Designing a minibinder against a Lipomyces zinc-binding loop region

The target is the zinc-binding loop region of a homing endonuclease domain-containing protein from Lipomyces tetrasporus: MRNQINYLDSIGQERAIAIVDSKQQSSRTNLTGCWLFHGSLNSDGYGQVWVKPNHLVTATGRSVQKAYLIHIIAYISKYPEEYDRASHISHLCANRQCFNPRHLCQESPQLNNQRKGCNGTILCINKHILSHCNHSPQCIKLKIEDCCRGRLTTKRPRTY

The starting binder has 82 residues: MTKEEFKEAVKKLRKDKEDDPNAKIEVSKLRPILEFLYKVTGGLPFIKEMLEDLDESSESSKRFIYKTIAENPDELLKILEN

Backbone model:
Amino acid sequence: MRNQINYLDSIGQERAIAIVDSKQQSSRTNLTGCWLFHGSLNSDGYGQVWVKPNHLVTATGRSVQKAYLIHIIAYISKYPEEYDRASHISHLCANRQCFNPRHLCQESPQLNNQRKGCNGTILCINKHILSHCNHSPQCIKLKIEDCCRGRLTTKRPRTY
Amino acid sequence: MTKEEFKEAVKKLRKDKEDDPNAKIEVSKLRPILEFLYKVTGGLPFIKEMLEDLDESSESSKRFIYKTIAENPDELLKILEN
Repeated sequence: MRNQINYLDSIGQERAIAIVDSKQQSSRTNLTGCWLFHGSLNSDGYGQVWVKPNHLVTATGRSVQKAYLIHIIAYISKYPEEYDRASHISHLCANRQCFNPRHLCQESPQLNNQRKGCNGTILCINKHILSHCNHSPQCIKLKIEDCCRGRLTTKRPRTY
Repeated sequence: MTKEEFKEAVKKLRKDKEDDPNAKIEVSKLRPILEFLYKVTGGLPFIKEMLEDLDESSESSKRFIYKTIAENPDELLKILEN
């Protein structure tokens, strides 16, 4: 049986803010505003950091580092009062390396699974929004399609 | 703001940071760029969220928005070009 780690007890909001600020400086970004973690990933592809938790030492009195998921650290840094350690924290952007708190939500595993394969917002190259997802909150994905090509990209000579 | 003014604003934002890496990131420089993107994309929700983060005026929000704009010029140009 795996214990549910309480990130607020183990790390606290103040340290979470400092860790996130430090890791954000080295992160990569994309157009939808992801904070793409630069560092080690766990076996499921989530970003992880090694932190000495509050009040945890070995039997010999040594402080022990443990692996913590950076997106959950980011969640408690921003939304400590909403945090429920039993809930799943989903990526609205589907980027497992993302730790932007705006791209995270607490939801059931069932709702999280419904986001798989979602295209998010589909934008035509002529700036028409063709569709957006019905999820709540909406997925944070952008796909640009050439939907109007046949109508707007007809480049036949004026003579024919 | 025109598409050419946008391109120049992004270029200047990058150059100012390259010339002085310790320069403060100013909300007054970032907001017009985000407002233009919000308008030309027809109101994409994630840009609205960046504008809300910018209203918080935290250093991490400003740094992040700067990086999104300055480090993704090709993607931004794709949105602007047909």

The site runs from a target helix bearing Asp21, Gln24 and Gln25, through a strand and loop containing Thr29, Leu31 and Trp35, to Arg102 and a patch around Lys127 and Leu142. The binder faces it mainly with helices 3, 4 and 5. All structures and binding effects described here are computed, and none has been measured. Each trial alters the template, the best design so far, which is initially the starting binder.

Trial 1 makes Met50→Arg, Phe64→Thr and Asn82→Trp. Met50 grazes the target's Leu31, Phe64 rests against its Gln24, Thr29 and Trp35, and the terminal Asn82 brushes its residues 125 to 127. The result is a large predicted gain, and this becomes the template. Arg50 hydrogen-bonds to the backbone of target Thr32, and Thr64 to target Gln24 and Trp35. Trp82 lies against the target's Lys127 and Ile144, with a backbone hydrogen bond to the former. A small hydroxyl side chain plausibly suits the polar groups around position 64, but the three changes share the credit.

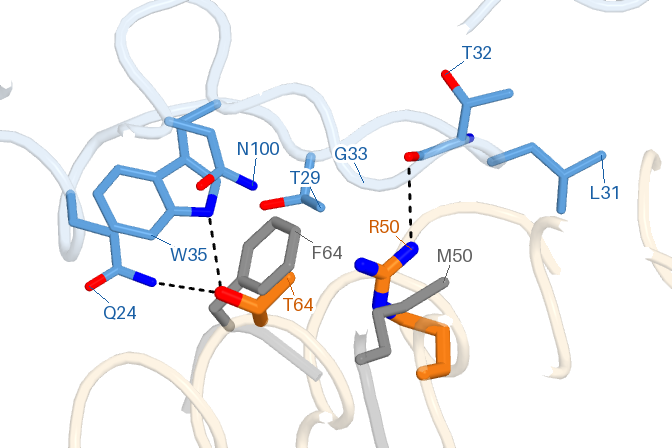
Phe64→Thr and Met50→Arg near target Gln24, Thr32 and Trp35, with old side chains gray, new ones orange and target residues blue. These views use one predicted model apiece and draw its polar contacts as dashes; the description keeps to bonds found in a majority of the models.

Trial 2 combines Arg50→Gln, Glu56→Trp and Ser60→Gln. Arg50 has its bond to target Thr32, Glu56 forms salt bridges with target Lys78 and Arg102, and Ser60 touches target Trp35 while its backbone bonds to Gln24. The combination is predicted to be deleterious. Gln60 keeps the serine's contacts, but Gln50 only skims the surface and Trp56 finds no lasting partner. Losing an acid beside two basic residues is a likely cost.

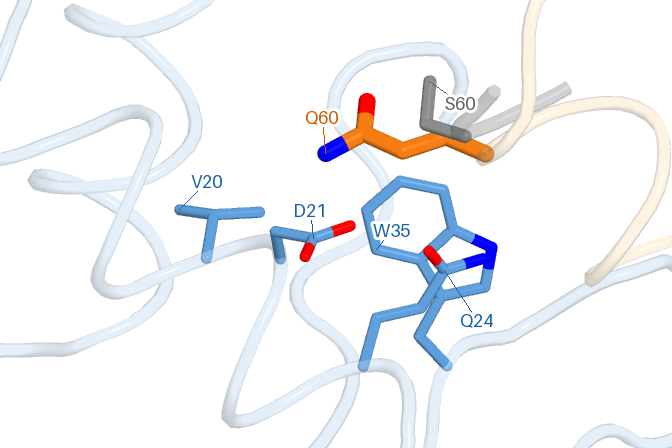
Ser60→Gln beside target Val20, Asp21, Gln24 and Trp35.

Trial 3 tries Arg50→Tyr, Ser60→Arg and Lys67→Glu. Alongside the contacts of Arg50 and Ser60 just described, Lys67 hydrogen-bonds to the backbone of target Gln25 and Ser27 and leans on Thr29. A large loss is predicted, and the binder cannot be placed reliably. One suspect is Glu67, since a carboxylate cannot donate hydrogen bonds to backbone carbonyls as lysine can.

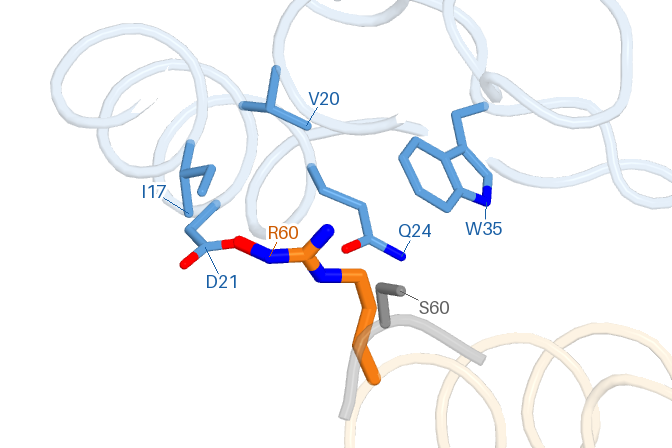
Ser60→Arg with target Ile17, Val20, Asp21, Gln24 and Trp35.

Trial 4 pairs Glu49→Asp with Arg50→Ile. Glu49 lightly touches the target's Thr32, Arg102, His103 and Ile140, while Arg50 bonds to Thr32. The pair is predicted to be severely damaging. The binder shifts, both new residues merely graze target Arg102, and contacts with target Leu123, Lys127 and Leu142 are lost elsewhere. Aspartate and isoleucine both favor helices less than the residues they replace, which may unsettle helix 3.

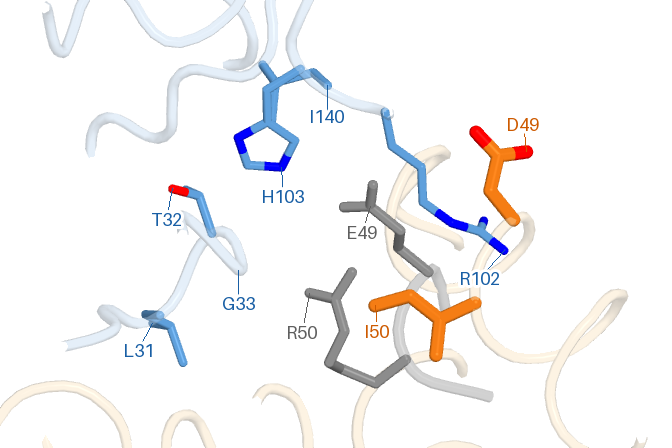
Arg50→Ile and Glu49→Asp near target Thr32, Arg102, His103 and Ile140.

In trial 5 the changes are Phe46→Glu and Glu52→Leu. Phe46 sits against the target's Leu31, Thr32 and Leu142, whereas Glu52 just reaches its Arg102. This gives a predicted loss. Glu46 hydrogen-bonds to target Thr121, and Leu52 makes no persistent contact. A polar bond is probably poor compensation for taking an aromatic ring off a largely hydrophobic surface.

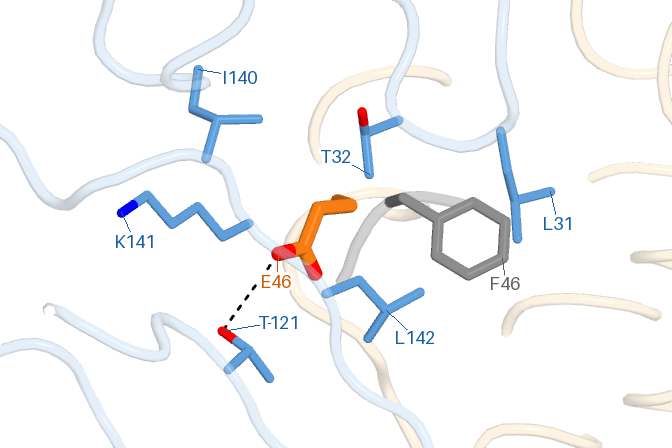
Phe46→Glu among target Leu31, Thr32, Thr121 and Leu142.

Trial 6 brings Phe46→Thr, Arg63→Asp and Asn72→Phe. Phe46 covers the surface just described. Arg63 forms a salt bridge with target Asp21, bonds to Gln24 and lies along Gln25. Asn72 hydrogen-bonds to target Arg28 and the Thr29 backbone, and touches Asn30 and Leu31. The set is predicted to be highly deleterious, with no dependable binding arrangement. Any of the three could be responsible: Thr46 offers less surface, Asp63 would face a like charge, and a phenyl ring cannot replace an amide's hydrogen bonds.

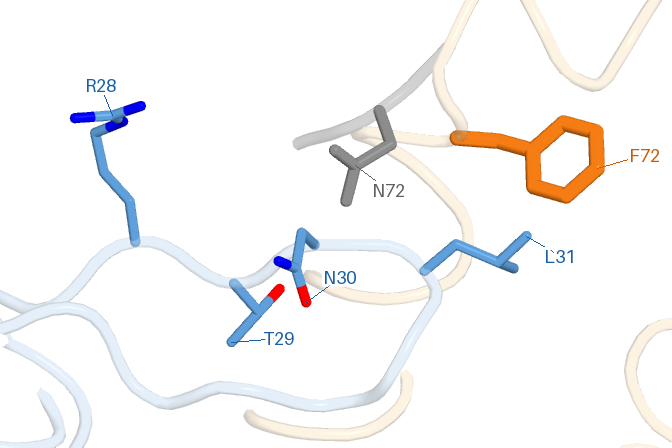
Asn72→Phe alongside target Arg28, Thr29, Asn30 and Leu31.

Trial 7 makes Glu56→Ser, Lys67→Ile and Ile79→Val. The old residues supply, respectively, the salt bridges to target Lys78 and Arg102, the bonds to the target backbone at Gln25 and Ser27, and a nonpolar contact with target Leu31. The predicted loss is large, and the binder's position becomes uncertain. Removing both charged groups probably matters more than trimming one carbon from Ile79, though the effects are not separated.

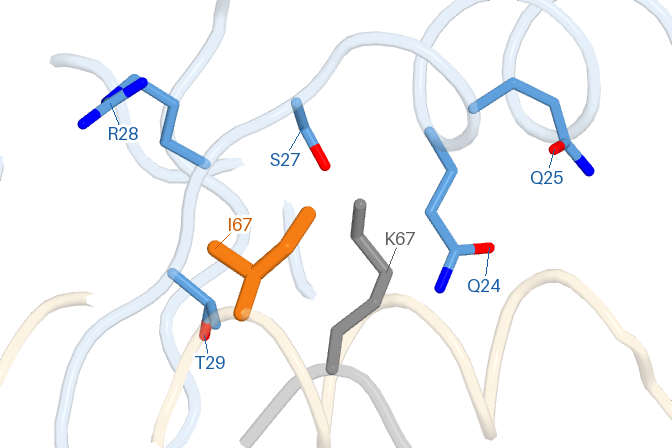
Lys67→Ile next to target Gln24, Gln25, Ser27 and Thr29.

Trial 8 introduces Thr41→Gln, Glu71→Ser and Ile79→Lys. Thr41 brushes target Lys127, Glu71 hydrogen-bonds with target Arg28 and the Thr29 backbone, and Ile79 meets target Leu31. Together they are predicted to be very damaging, and no trustworthy complex emerges. Lys79 would put a charge against a leucine, and serine may be too short to do the job of Glu71.

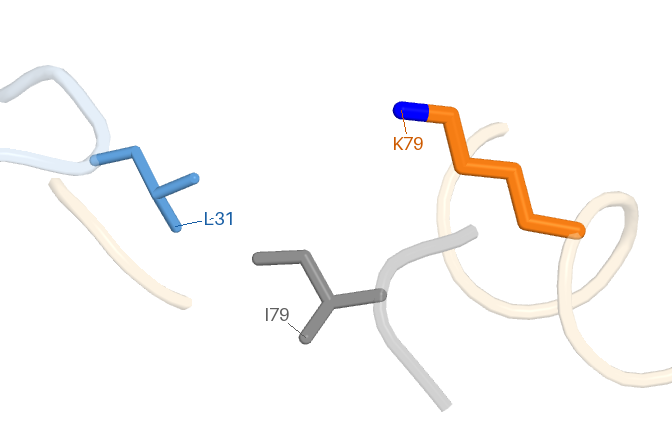
Ile79→Lys and target Leu31.

Trial 9 consists of Ser60→Gly and Glu75→Lys. Ser60 sits by target Gln24 and Trp35, and Glu75 makes glancing contact with target Arg28 and Leu31. A major predicted loss follows. The binder docks differently, with Gly60 just reaching target Arg28 and Lys75 just reaching Ile144. Glycine may loosen helix 4, and a positive charge near Arg28 may discourage the original placement.

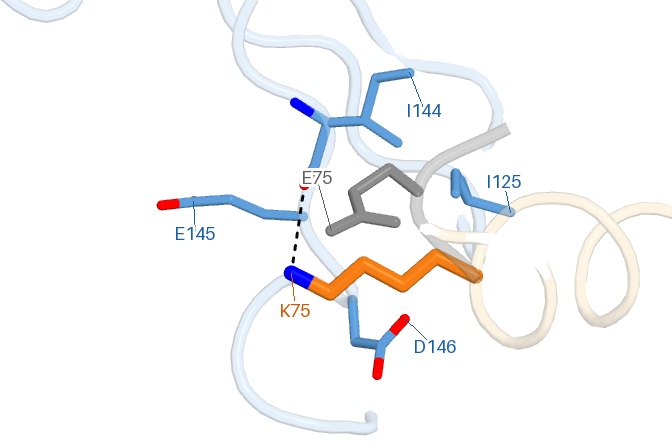
Glu75→Lys with target Ile125, Ile144, Glu145 and Asp146.

Trial 10 tests Glu56→Ile, Ser60→Ala and Arg63→His. Glu56 pairs with the target's Lys78 and Arg102, Ser60 adjoins its Gln24 and Trp35, and Arg63 pairs with its Asp21. These changes are predicted to be strongly deleterious, leaving the docking unresolved. Isoleucine has no charge and histidine is short and mostly neutral, so salt bridges on both sides of the site are likely forfeited.

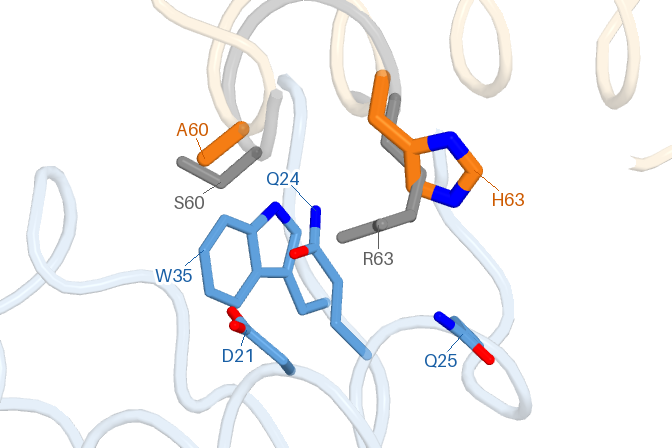
Arg63→His and Ser60→Ala facing target Asp21, Gln24, Gln25 and Trp35.

Trial 11 applies Phe46→Met, Asn72→Met and Ile79→Lys. All three old residues touch target Leu31, and Asn72 also bonds to target Arg28 and Thr29. The prediction is a heavy loss, without a credible placement. Methionine cannot reproduce the amide's bonding, and Lys79 again brings charge to the leucine, so the surroundings of Leu31 are probably disturbed from several sides.

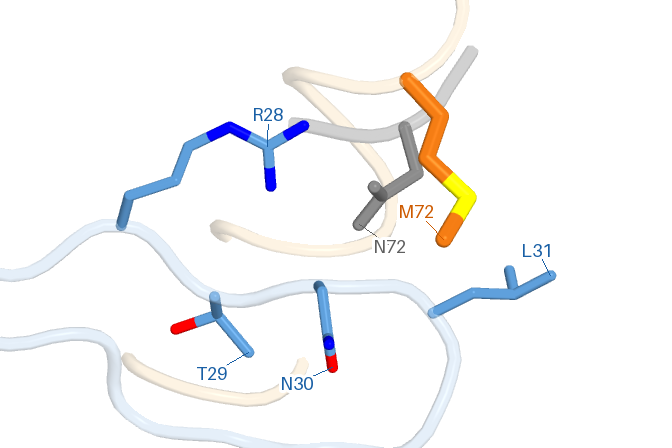
Asn72→Met by target Arg28, Thr29, Asn30 and Leu31.

Trial 12 makes Glu56→Tyr, Lys67→Gln and Asn72→Leu. Glu56 holds its salt bridges, while Lys67 and Asn72 hydrogen-bond along the target between Gln25 and Thr29. The trio is predicted to be severely damaging. The binder adopts another orientation, in which Leu72 meets target Ile144 and neither Tyr56 nor Gln67 has a stable partner. This suggests that the original polar contacts collectively set the binder's register.

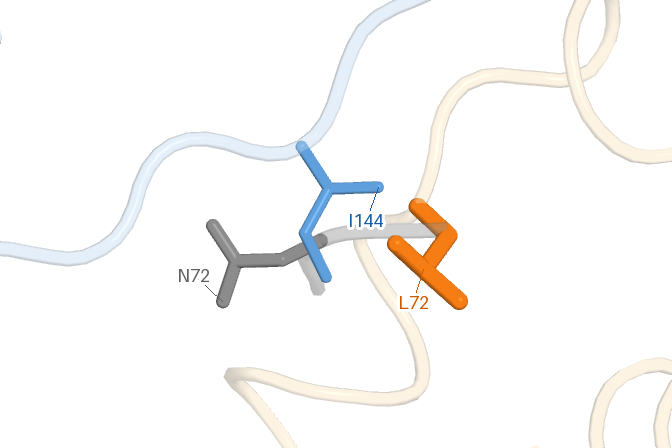
Asn72→Leu and target Ile144.

Trial 13 couples Ser60→Ile with Arg63→Asp. Both old residues bond to target Gln24, and Arg63 also pairs with target Asp21. There is a large predicted loss, and no well-defined complex. Repulsion between Asp63 and target Asp21 is the simplest reading, although a branched residue at 60 may also fit poorly.

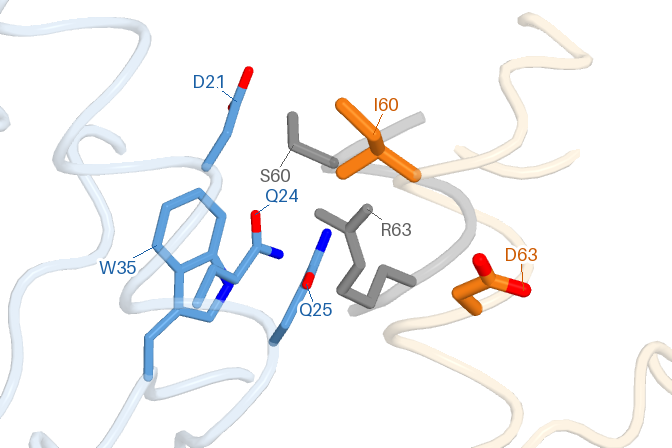
Arg63→Asp and Ser60→Ile opposite target Asp21, Gln24, Gln25 and Trp35.

Trial 14 combines Lys67→Tyr and Trp82→Gln. Lys67 bonds to the target backbone at Gln25 and Ser27, and Trp82 lies against target Lys127 and Ile144. The pair is predicted to be highly deleterious, and the binder finds no convincing position. A rigid ring at 67 is unlikely to reach the backbone as a flexible amine does, but this trial alone cannot apportion the blame.

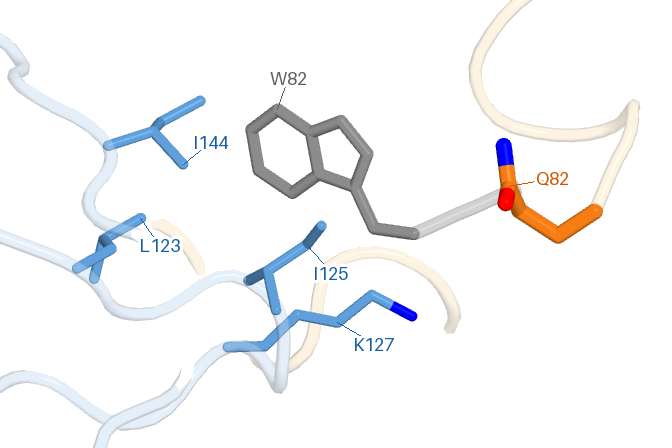
Trp82→Gln near target Leu123, Ile125, Lys127 and Ile144.

Trial 15 tries Glu49→Ile, Thr68→Phe and Ile79→Asp. Glu49 is loosely in touch with target Arg102 and its surroundings, and Thr68 and Ile79 both contact target Leu31. The outcome is a steep predicted loss. Ile49 rests on Arg102 and Phe68 still meets Leu31, but Asp79 lies against target Ile144 instead. The binder's Glu56 also loses its bridge to Arg102. As with lysine, a charge at 79 seems ill suited to the leucine.

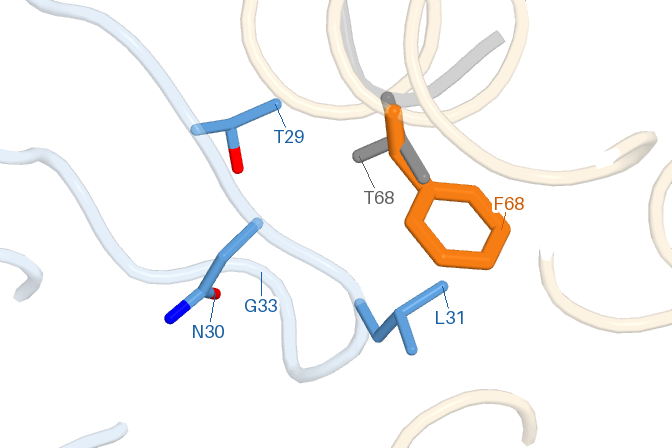
Thr68→Phe beside target Thr29, Asn30, Leu31 and Gly33.

Trial 16 makes Arg50→Met, restoring the starting residue, and Trp82→Gln. Arg50 bonds to the backbone of target Thr32, and Trp82 contacts target Lys127 and Ile144. The pair is predicted to be beneficial and becomes the template. Both new residues touch the target only lightly, so their own contacts do not explain the gain. Nearby, the binder's Leu44 trades target Leu123 for Ile129 and Leu142, and its Pro45 meets target His132, which may mean a better seating on that patch. Evidently neither Arg50 nor Trp82 is required, which points toward Thr64 in trial 1 and Tyr67 in trial 14 as the influential residues.

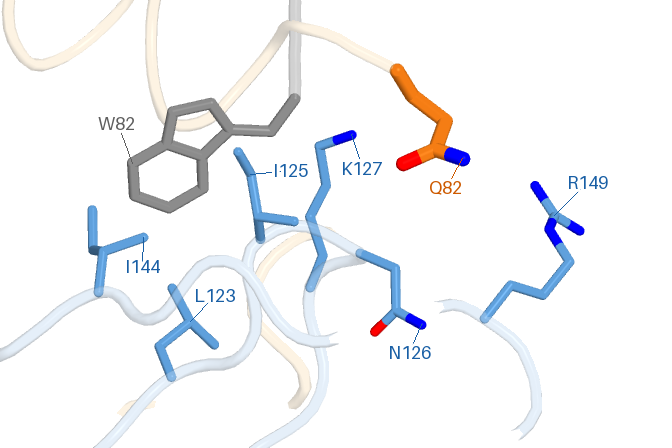
Trp82→Gln with target Ile125, Asn126, Lys127 and Ile144.

Trial 17 pairs Leu44→Val with Glu75→Leu. In the new template, Leu44 spans target Ile129 and Leu142, and Glu75 lies against target Leu31. This is predicted to be damaging. Val44 keeps Ile129 but loses Leu142. Leu75 still touches Leu31, but the binder's Ile79 no longer does, and Asn72 loses its bond to that residue's backbone. Valine may lack the reach, or Leu75 may disturb its neighbors.

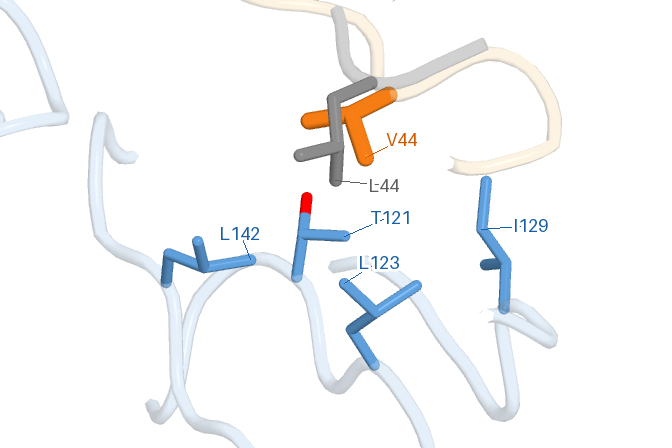
Leu44→Val among target Thr121, Leu123, Ile129 and Leu142.

Trial 18 makes Leu44→Ile, along with Glu75→Leu, altering the same contacts with target Ile129, Leu142 and Leu31. The result is a predicted loss. Ile44 meets target Thr121 instead of the leucine's partners, Leu75 stays on Leu31, and the binder's Leu80 loses a backbone bond to target Lys127. Branching close to the backbone may suit position 44 poorly, but Leu75 accompanies both valine and isoleucine and could account for either loss.

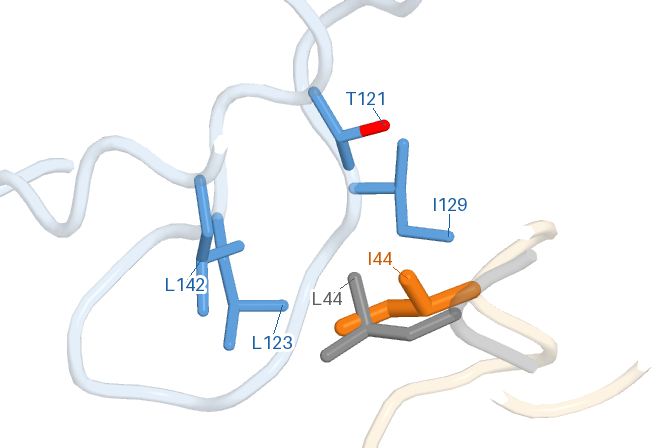
Leu44→Ile among target Thr121, Leu123, Ile129 and Leu142.

The best design overall comes from trial 16: MTKEEFKEAVKKLRKDKEDDPNAKIEVSKLRPILEFLYKVTGGLPFIKEMLEDLDESSESSKRTIYKTIAENPDELLKILEQ

It differs from the start only by Phe64→Thr and Asn82→Gln, yet shows a large predicted gain and a confidently modelled interface.

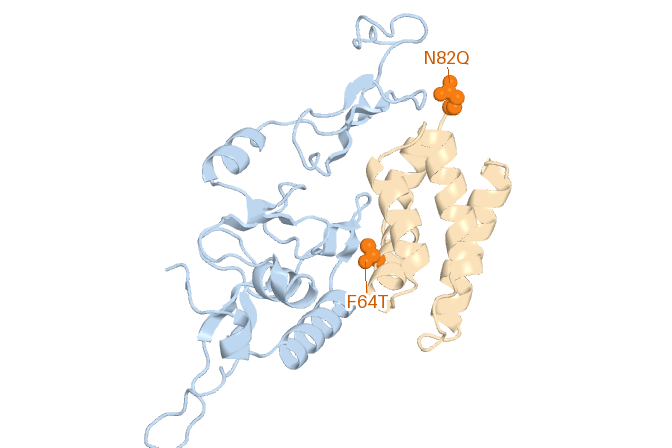
The final complex, with the target pale blue, the binder pale orange and the side chains that differ from the start as orange spheres.

The predictions favor a binder whose helix 4 and following loop read the target's polar edge: arginine at 63 for target Asp21 and Gln24, threonine at 64 for Gln24 and Trp35, lysine at 67 for the Gln25 and Ser27 backbone, and Glu71 and Asn72 for the stretch beginning at Arg28. The binder's Thr68, Glu75, Leu76 and Ile79 surround target Leu31. Leucine at 44 and phenylalanine at 46 suit the hydrophobic surface around target Leu142, while acids at 53 and 56 pair with target Arg102. Positions 50 and 82 need little direct contact.

Because changes always came in groups, the warnings are inferences. The predictions disfavor an acid at 63, a charge at 79, nonpolar residues at 72, loss of the charges at 56 and 67, and replacement of Leu44, Phe46 or Ser60.